Improving a minibinder against a papain-type protease domain, swap by swap

The target is a peptidase C1A papain C-terminal domain-containing protein from Rhabditida, and the sequence shown may be only one domain of it. Papain-family enzymes are cysteine proteases, which cut other proteins.

Target sequence: MSYGPVLACFTLYEDFQHYTSGIYKTDETRSLQLYGHCAKLMGWGEERGVKYWLYANTWGRDWGEHGFFRIDMSEIPEEVVAGVM

The binder is a 93-residue minibinder whose target-facing residues come mostly from its first and third helices.

Starting binder sequence: SHEMNRLVDELFDKLTALYDLVKANPGDKKIHKKLLKLNKDVRDDFRKDMFDEFERMRDQGQISEKYYKQMKKTLDRQLKIIKQQFENFVANH

Co-folded model of the target and the binder:
């Protein structure tokens, strides 16, 4: 179990750019890999049996879920500079 | 480590403030240029503080020399991503 926020980076896919709300999961069969993206991993949760990571983005509080996004826990960050490992 | 977590929080607070200022000053090239410089200052300060913490952890035996080198390489790559994302944001606002 990790404590505290960590800097996490993952591959940004084309379909993430249209994210507005909910638990995101990329469709790698239909979406192009774009660039790397870094966000602050805040924690995790579960909604209707779907486990997710909770991230704070830097794109403003009017983007996503009040500046946050949730991503299916199967979308494991590729790089973490963990304060706790 | 607690110090690394604190530094990450501080980084994201400062980055969020810069993004907010870009959005609050649409099309203002003078302000946006200053914000690009501030983004660099924030990244440079974070890098120094994180590298200092990595070094302390290695010297205290908390991480191996191999992991220390890997952490520095990873952070530089992440900071390059952070730089590029902000530059793109400024260019589109």
């Amino acid at each position: 179990m990790s404590y505290g926020p960590v800097l996490a980076c993952f591959t940004l896919y084309e379909d993430f750019q249209h994210y507005t709300s909910g638990i995101y999961k990329t469709d790698e069969t239909r979406s192009l890999q774009l660039y790397g993206h870094c966000a602050k991993l805040m924690g995790w949760g579960e909604e209707r049996g779907v486990k997710y990571w909770l991230y704070a983005n830097t794109w403003g509080r009017d983007w996503g879920e009040h500046g946050f996004f949730r991503i299916d826990m199967s979308e494991i960050p590729e790089e973490v500079v963990a304060g706790v490992m | 480590s607690h110090e690394m977590n604190r530094l990450v929080d501080e980084l994201f607070d400062k980055l969020t403030a810069l993004y907010d200022l870009v959005k609050a000053n649409p099309g203002d090239k003078k302000i946006h240029k200053k914000l690009l410089k501030l983004n660099k200052d924030v990244r440079d300060d974070f890098r120094k503080d994180m590298f200092d913490e990595f070094e302390r952890m290695r010297d205290q035996g908390q991480i191996s020399e191999k992991y220390y080198k890997q952490m520095k390489k990873t952070l530089d790559r992440q900071l390059k991503i952070i730089k590029q994302q902000f530059e793109n944001f400024v260019a589109n606002h």

The site on the target combines several surfaces. Strand residues Val6 to Cys9 and Tyr35 to Lys40 offer a mostly greasy patch with Lys40 at its edge. A loop around Thr58 and Trp59 lies to one side, with the acidic Asp62 close by. On another side, Glu78 and Glu79 lead into a helix lined with Val80, Val81 and Val84.

Both the structures and the verdicts on binding here are computed from predicted models; nothing was measured in a lab. Each design is compared with the template, meaning the best design so far.

1. Problem: Does Y67Q, on the binder's third helix, do anything to binding at all? Solution: Yes, it is predicted to strengthen it, so Gln67 joins the template. Neither the old tyrosine nor the new glutamine makes a steady contact with the target, so the contacts don't explain the gain.

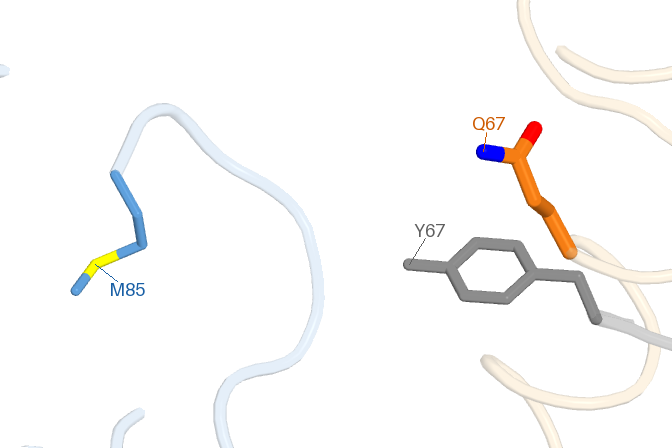
Close-up of Y67Q, with the old side chain in gray, the new one in orange and the target's Met85 in blue. Only one of the repeated predictions is pictured each time, with dashes for its possible hydrogen bonds; the discussion ignores those that don't recur across predictions.

2. Problem: Does the M4L variant, changed near the start of helix 1, still hold onto the target as well as before? Solution: Yes, and even better, by prediction; Leu4 is carried forward. The contacts would suggest otherwise. Met4 rests against the target's Ala82, while Leu4 only grazes Val81. Elsewhere, binder Arg77 loses a salt bridge with Glu79, and Gln78 loses packing on Glu79 and Val81. The source of the gain stays unclear.

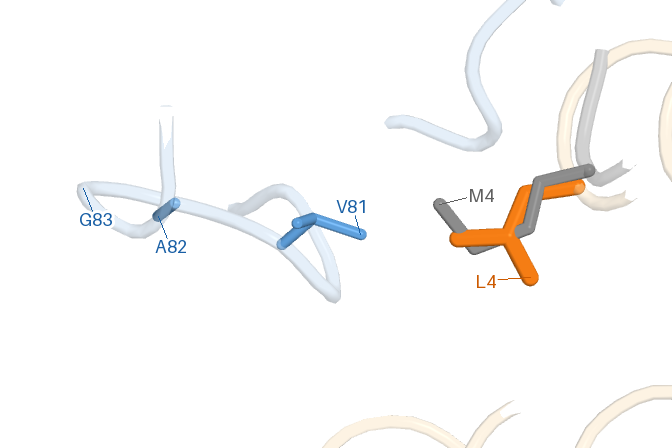
Close-up of M4L beside the target's Val81, Ala82 and Gly83.

3. Problem: Rank L15M + K23E + R77K + I81V against the template: which binds the target more strongly? Solution: The template, by a wide predicted margin, and it stays. The variant no longer gives a trustworthy docked position, so its new contacts can't be read. In the template, Lys23 pairs with the target's Asp62 and hydrogen-bonds to the backbone of Trp59, Arg77 pairs with Glu78, and Ile81 covers Gly36, His37 and Cys38. Leu15 makes only slight contact with Thr58. K23E probably hurts by setting a negative charge near Asp62, but the four swaps can't be separated.

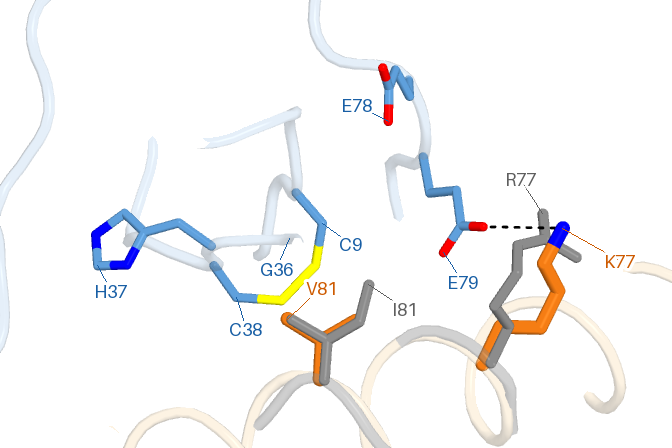
Close-up of I81V and R77K, with target residues including His37, Cys38, Glu78 and Glu79.

4. Problem: Say we engineer K80A + I82L into helix 3. Gain, loss, or no real change in binding? Solution: A predicted gain, and both swaps enter the template. Residue 80 has no steady target contact as lysine or as alanine. At 82, leucine packs on the target's Leu7 and Cys38 just as isoleucine did. The contact list is unchanged at both positions, so it can't say which swap helps.

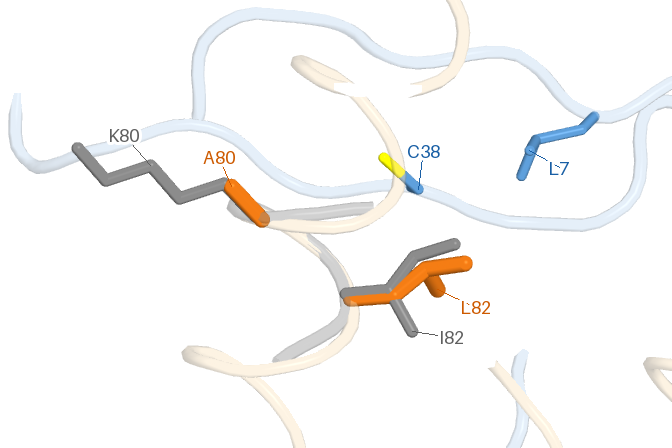
Close-up of I82L and K80A, with the target's Leu7 and Cys38.

5. Problem: Does Q60E + Q62I, at the end of helix 2 and in the loop after it, do anything to binding at all? Solution: Not really; it is predicted to be neutral, and the template stays. None of the old or new side chains steadily touches the target, which probably explains the small effect. The one change is distant: binder Gln85 now also packs on His37.

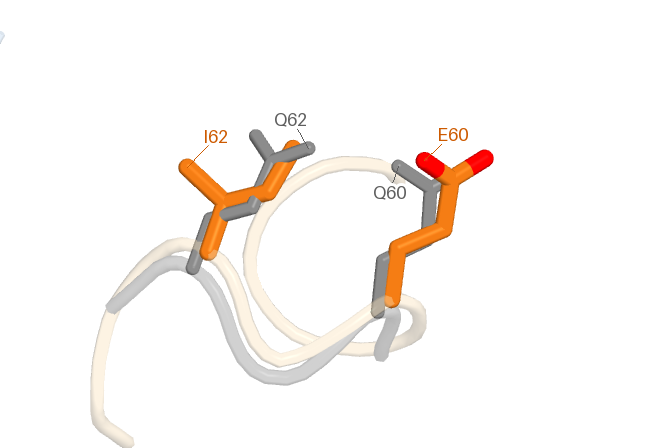
Close-up of Q60E and Q62I, with no target residue near enough to be drawn.

6. Problem: Does the Q78D variant, changed in the middle of helix 3's contact face, still hold onto the target as well as before? Solution: No, it is predicted to hold on less well, and the template stays. Gln78 packs on the target's Leu7 and Cys9, whereas Asp78 keeps only Cys9. Aspartate is shorter, which may be why it gives up Leu7. New packing of Gln85 on His37 doesn't make up the difference.

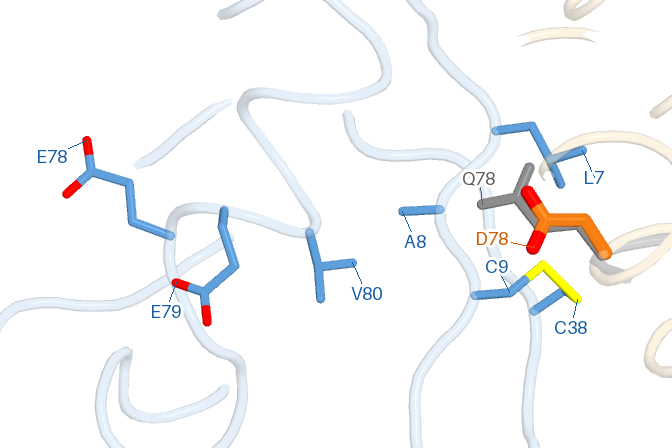
Close-up of Q78D, with target residues including Leu7, Cys9, Glu78 and Glu79.

7. Problem: Rank N5Y + V8L + F12S + T16L, all on helix 1, against the template: which binds the target more strongly? Solution: The template, by a large predicted margin, and it stays. The variant has no reliable docked position. Before the swaps, Asn5 sits on Gly4 and Pro5, Val8 on Pro5, Val6, Leu7 and Lys40, and Phe12 on Leu7, Ala39, Lys40 and Thr58, while Thr16 only brushes Thr58. F12S replaces a large aromatic ring with a small polar group, a likely contributor, though the design doesn't isolate it.

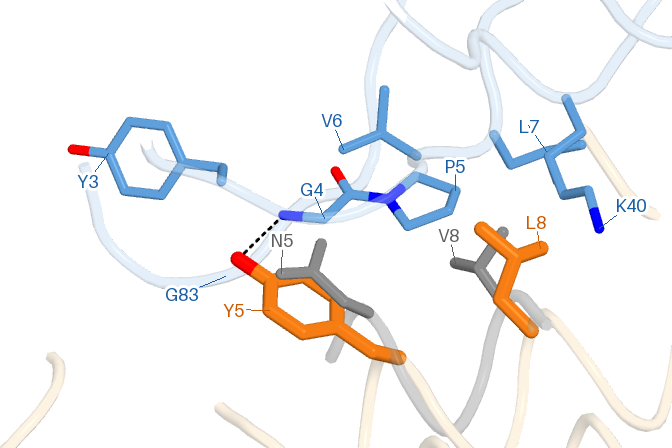
Close-up of V8L and N5Y, with target residues including Gly4, Pro5, Val6 and Lys40.

8. Problem: Say we engineer T16I + E55K + Q62I + Q67E into the binder. Gain, loss, or no real change in binding? Solution: A predicted gain, and all four swaps are carried forward. Ile16 packs properly on the target's Thr58, which Thr16 only grazed, and Glu67 rests on Val84, where Gln67 had just a weak touch on Met85. Residues 55 and 62 have no steady target contact before or after. Isoleucine's greater greasy bulk may help at 16, but the credit can't be divided.

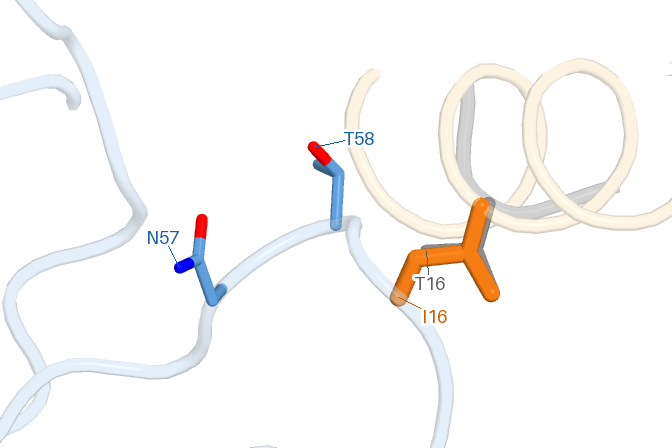
Close-up of T16I, with the target's Asn57 and Thr58.

9. Problem: Does D9E + E67R + L75H + L82I do anything to binding at all? Solution: Yes, it is predicted to weaken it severely, so the template stays. The binder shifts on the target, and all four changed positions lose their contacts: Asp9 with Pro5 and its salt bridge to Lys40, Glu67 with Val84, Leu75 with Val80, and Leu82 with Leu7 and Cys38. Val8, Phe54 and Met71 lose packing too, while Gln78 gains some on Glu79 and Val81. L75H puts a polar ring where a greasy side chain met a valine, which may contribute, but the swaps came together.

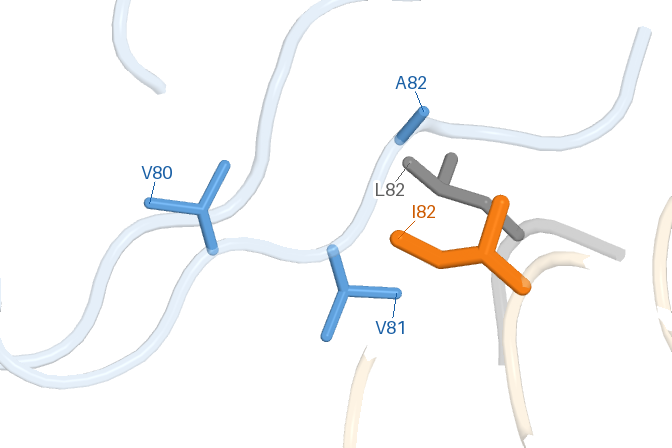
Close-up of L82I, the old binder laid onto the new pose, with the target's Val80, Val81 and Ala82.

10. Problem: Does the Y19Q + K23S variant, changed on helix 1 beside the Trp59 loop, still hold onto the target as well as before? Solution: No, it is predicted to hold on far less well, and the template stays. Tyr19 packs on Thr58 and Trp59; Gln19 hydrogen-bonds to Thr58 and packs on it, but leaves Trp59. Ser23 has no steady contact, so the link to the Trp59 backbone and the salt bridge with Asp62 both vanish. Losing lysine's positive charge beside Asp62 is a plausible cause, though the pair isn't split. Phe54 and Met71 also leave Val80, while Gln85 gains a hydrogen bond to His37.

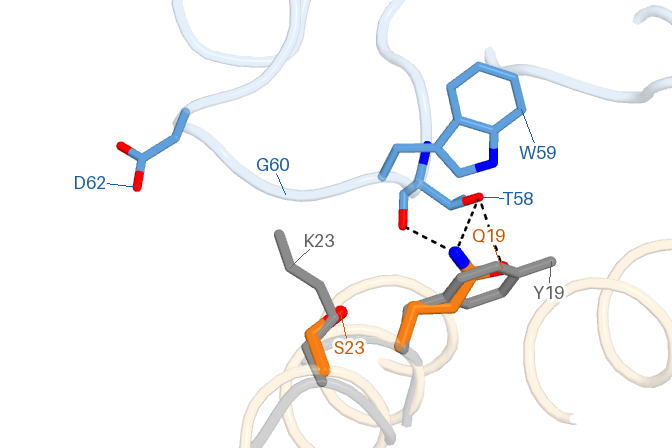
Close-up of Y19Q and K23S, with the target's Thr58, Trp59, Gly60 and Asp62.

11. Problem: Rank R77V, on helix 3, against the template: which binds the target more strongly? Solution: The template, by prediction, so it stays. Arg77 forms a salt bridge with the target's Glu78; Val77 packs on Glu79 instead. An uncharged side chain can't pair with these acids, which likely costs binding. Some packing by Phe54 and Thr74 moves to Val81, and Leu4 gains Ala82, but Phe54 and Met71 leave Val80 and Thr74 leaves Glu78.

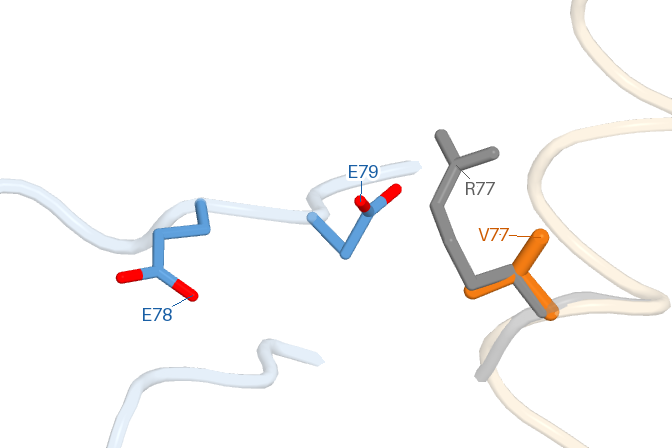
Close-up of R77V, with the target's Glu78 and Glu79.

12. Problem: Say we engineer L75F into helix 3. Gain, loss, or no real change in binding? Solution: A predicted loss, and the template stays. Leu75 packs on the target's Val80, but Phe75 only skims Leu7 and Val81. The larger ring may simply fit poorly here. Phe46 also leaves Leu7, and Phe54 and Met71 leave Val80. New contacts from Arg77 and Gln78 to Glu79, and from Phe54 to Val81, don't rescue the prediction.

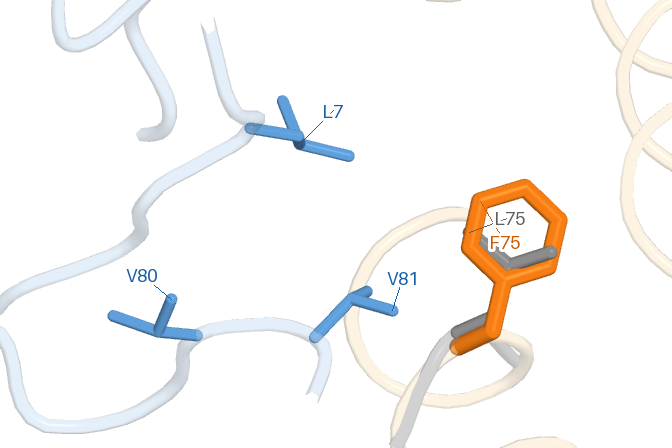
Close-up of L75F, with the target's Leu7, Val80 and Val81.

13. Problem: Does Q78N do anything to binding at all? Solution: Yes, it is predicted to weaken it, and the template stays. In the current template, Gln78 hydrogen-bonds to the backbone of Leu7 and Glu78 and packs on Leu7 and Cys9. Asn78 keeps only the Cys9 packing. Asparagine carries the same chemical group on a shorter side chain, so reach is the likely problem. Arg77 gains a salt bridge with Glu79, yet several contacts with Val80 and Glu78 disappear.

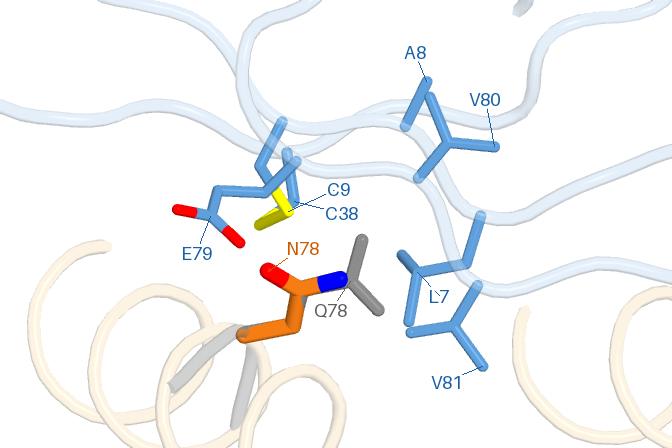
Close-up of Q78N, with target residues including Leu7, Cys9, Glu79 and Val80.

14. Problem: Does the L4Y + Y19E + E67D + Q78Y variant still hold onto the target as well as before? Solution: No, it is predicted to hold on far less well, and the template stays. Some contacts do grow: Tyr4 packs on Val6 and Val84, and Tyr78 on Leu7, Cys9 and Val84. But Tyr78 lacks glutamine's backbone hydrogen bonds, Glu19 leaves Trp59, Asp67 loses Val84, and Lys23 loses its salt bridge with Asp62. Y19E swaps an aromatic ring for a charge beside Trp59, a possible cause among four.

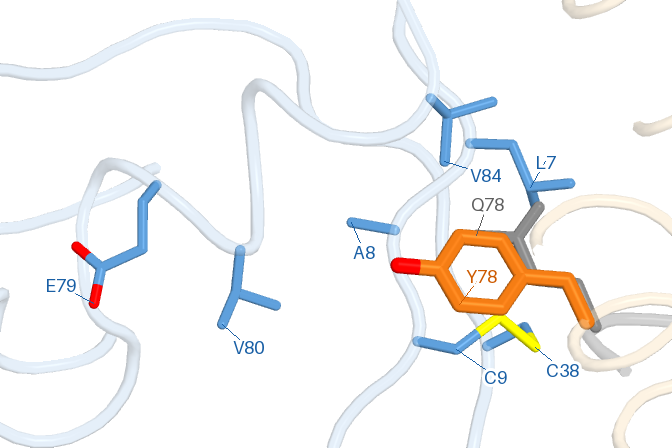
Close-up of Q78Y, with target residues including Leu7, Cys9, Val80 and Val84.

15. Problem: Rank M71L + R77N + L82I + Q85K, all on helix 3, against the template: which binds the target more strongly? Solution: The template, by a large predicted margin, and it stays. The variant gives no dependable docked position. At stake are Met71 on Val80 and Val84, Arg77's salt bridge with Glu78, Leu82 on Leu7 and Cys38, and Gln85's packing on Cys38 and hydrogen bond to its backbone. R77N removes a charge that faces an acid, which probably hurts, but the shares can't be assigned.

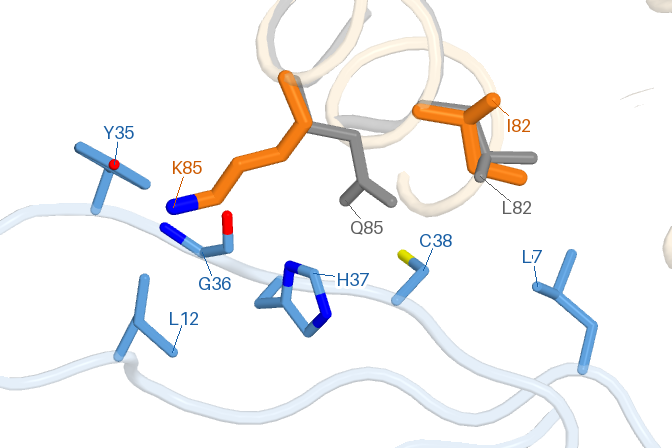
Close-up of Q85K and L82I, the variant laid onto the earlier design's pose, with target residues including Leu7, Gly36, His37 and Cys38.

16. Problem: Say we engineer E67W into helix 3. Gain, loss, or no real change in binding? Solution: A predicted loss, and the template stays. Glu67 packs on the target's Val84, while Trp67 finds no steady contact. Its bulk may be hard to place here. Phe54 and Met71 also leave Val80, and Thr74 leaves Glu78.

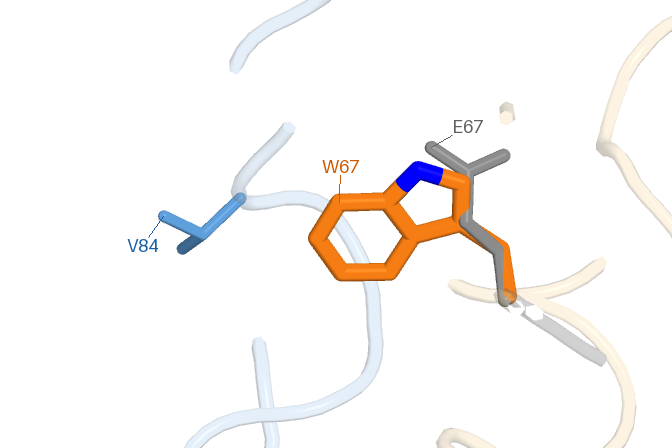
Close-up of E67W, with the target's Val84.

The best design is therefore the one from the eighth design, combining Y67E, M4L, K80A, I82L, T16I, E55K and Q62I relative to the start. It is predicted to bind far better than the starting binder.

Final binder sequence: SHELNRLVDELFDKLIALYDLVKANPGDKKIHKKLLKLNKDVRDDFRKDMFDEFKRMRDQGIISEKEYKQMKKTLDRQLAILKQQFENFVANH

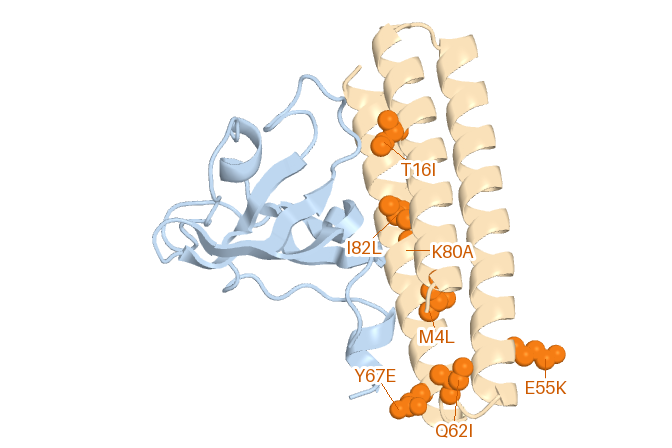
The whole final complex, target in pale blue and binder in pale orange, with the side chains that differ from the start shown as orange spheres.

What does this target want from a binder? On helix 1, the predictions favor a greasy, aromatic face with charges at its edges. Phe12 covers the strand patch, Ile16 and Tyr19 meet the Thr58 and Trp59 loop, Asp9 pairs with Lys40, and Lys23 pairs with Asp62. Every design that altered Phe12, Tyr19 or Lys23 fared much worse, though always alongside other swaps.

On helix 3, the clearest lessons come from single swaps. Position 78 favors glutamine, with both shorter replacements predicted weaker. Position 77 favors arginine facing the acidic Glu78 and Glu79 over valine. Position 75 favors leucine against Val80 over phenylalanine. Position 67 disfavors large aromatics; glutamate sits there in the best design, though its own share of the gain is untested. Leucine at 82, isoleucine at 81 and glutamine at 85 keep useful contacts with the strands, but their value was tested only in combination.

So the advice is to keep positive charge near the target's acids, keep greasy side chains of the right size on its strands and valines, and avoid shortening Gln78. A new contact doesn't guarantee a gain, and some predicted gains, such as Y67Q and M4L, have no explanation in the contacts.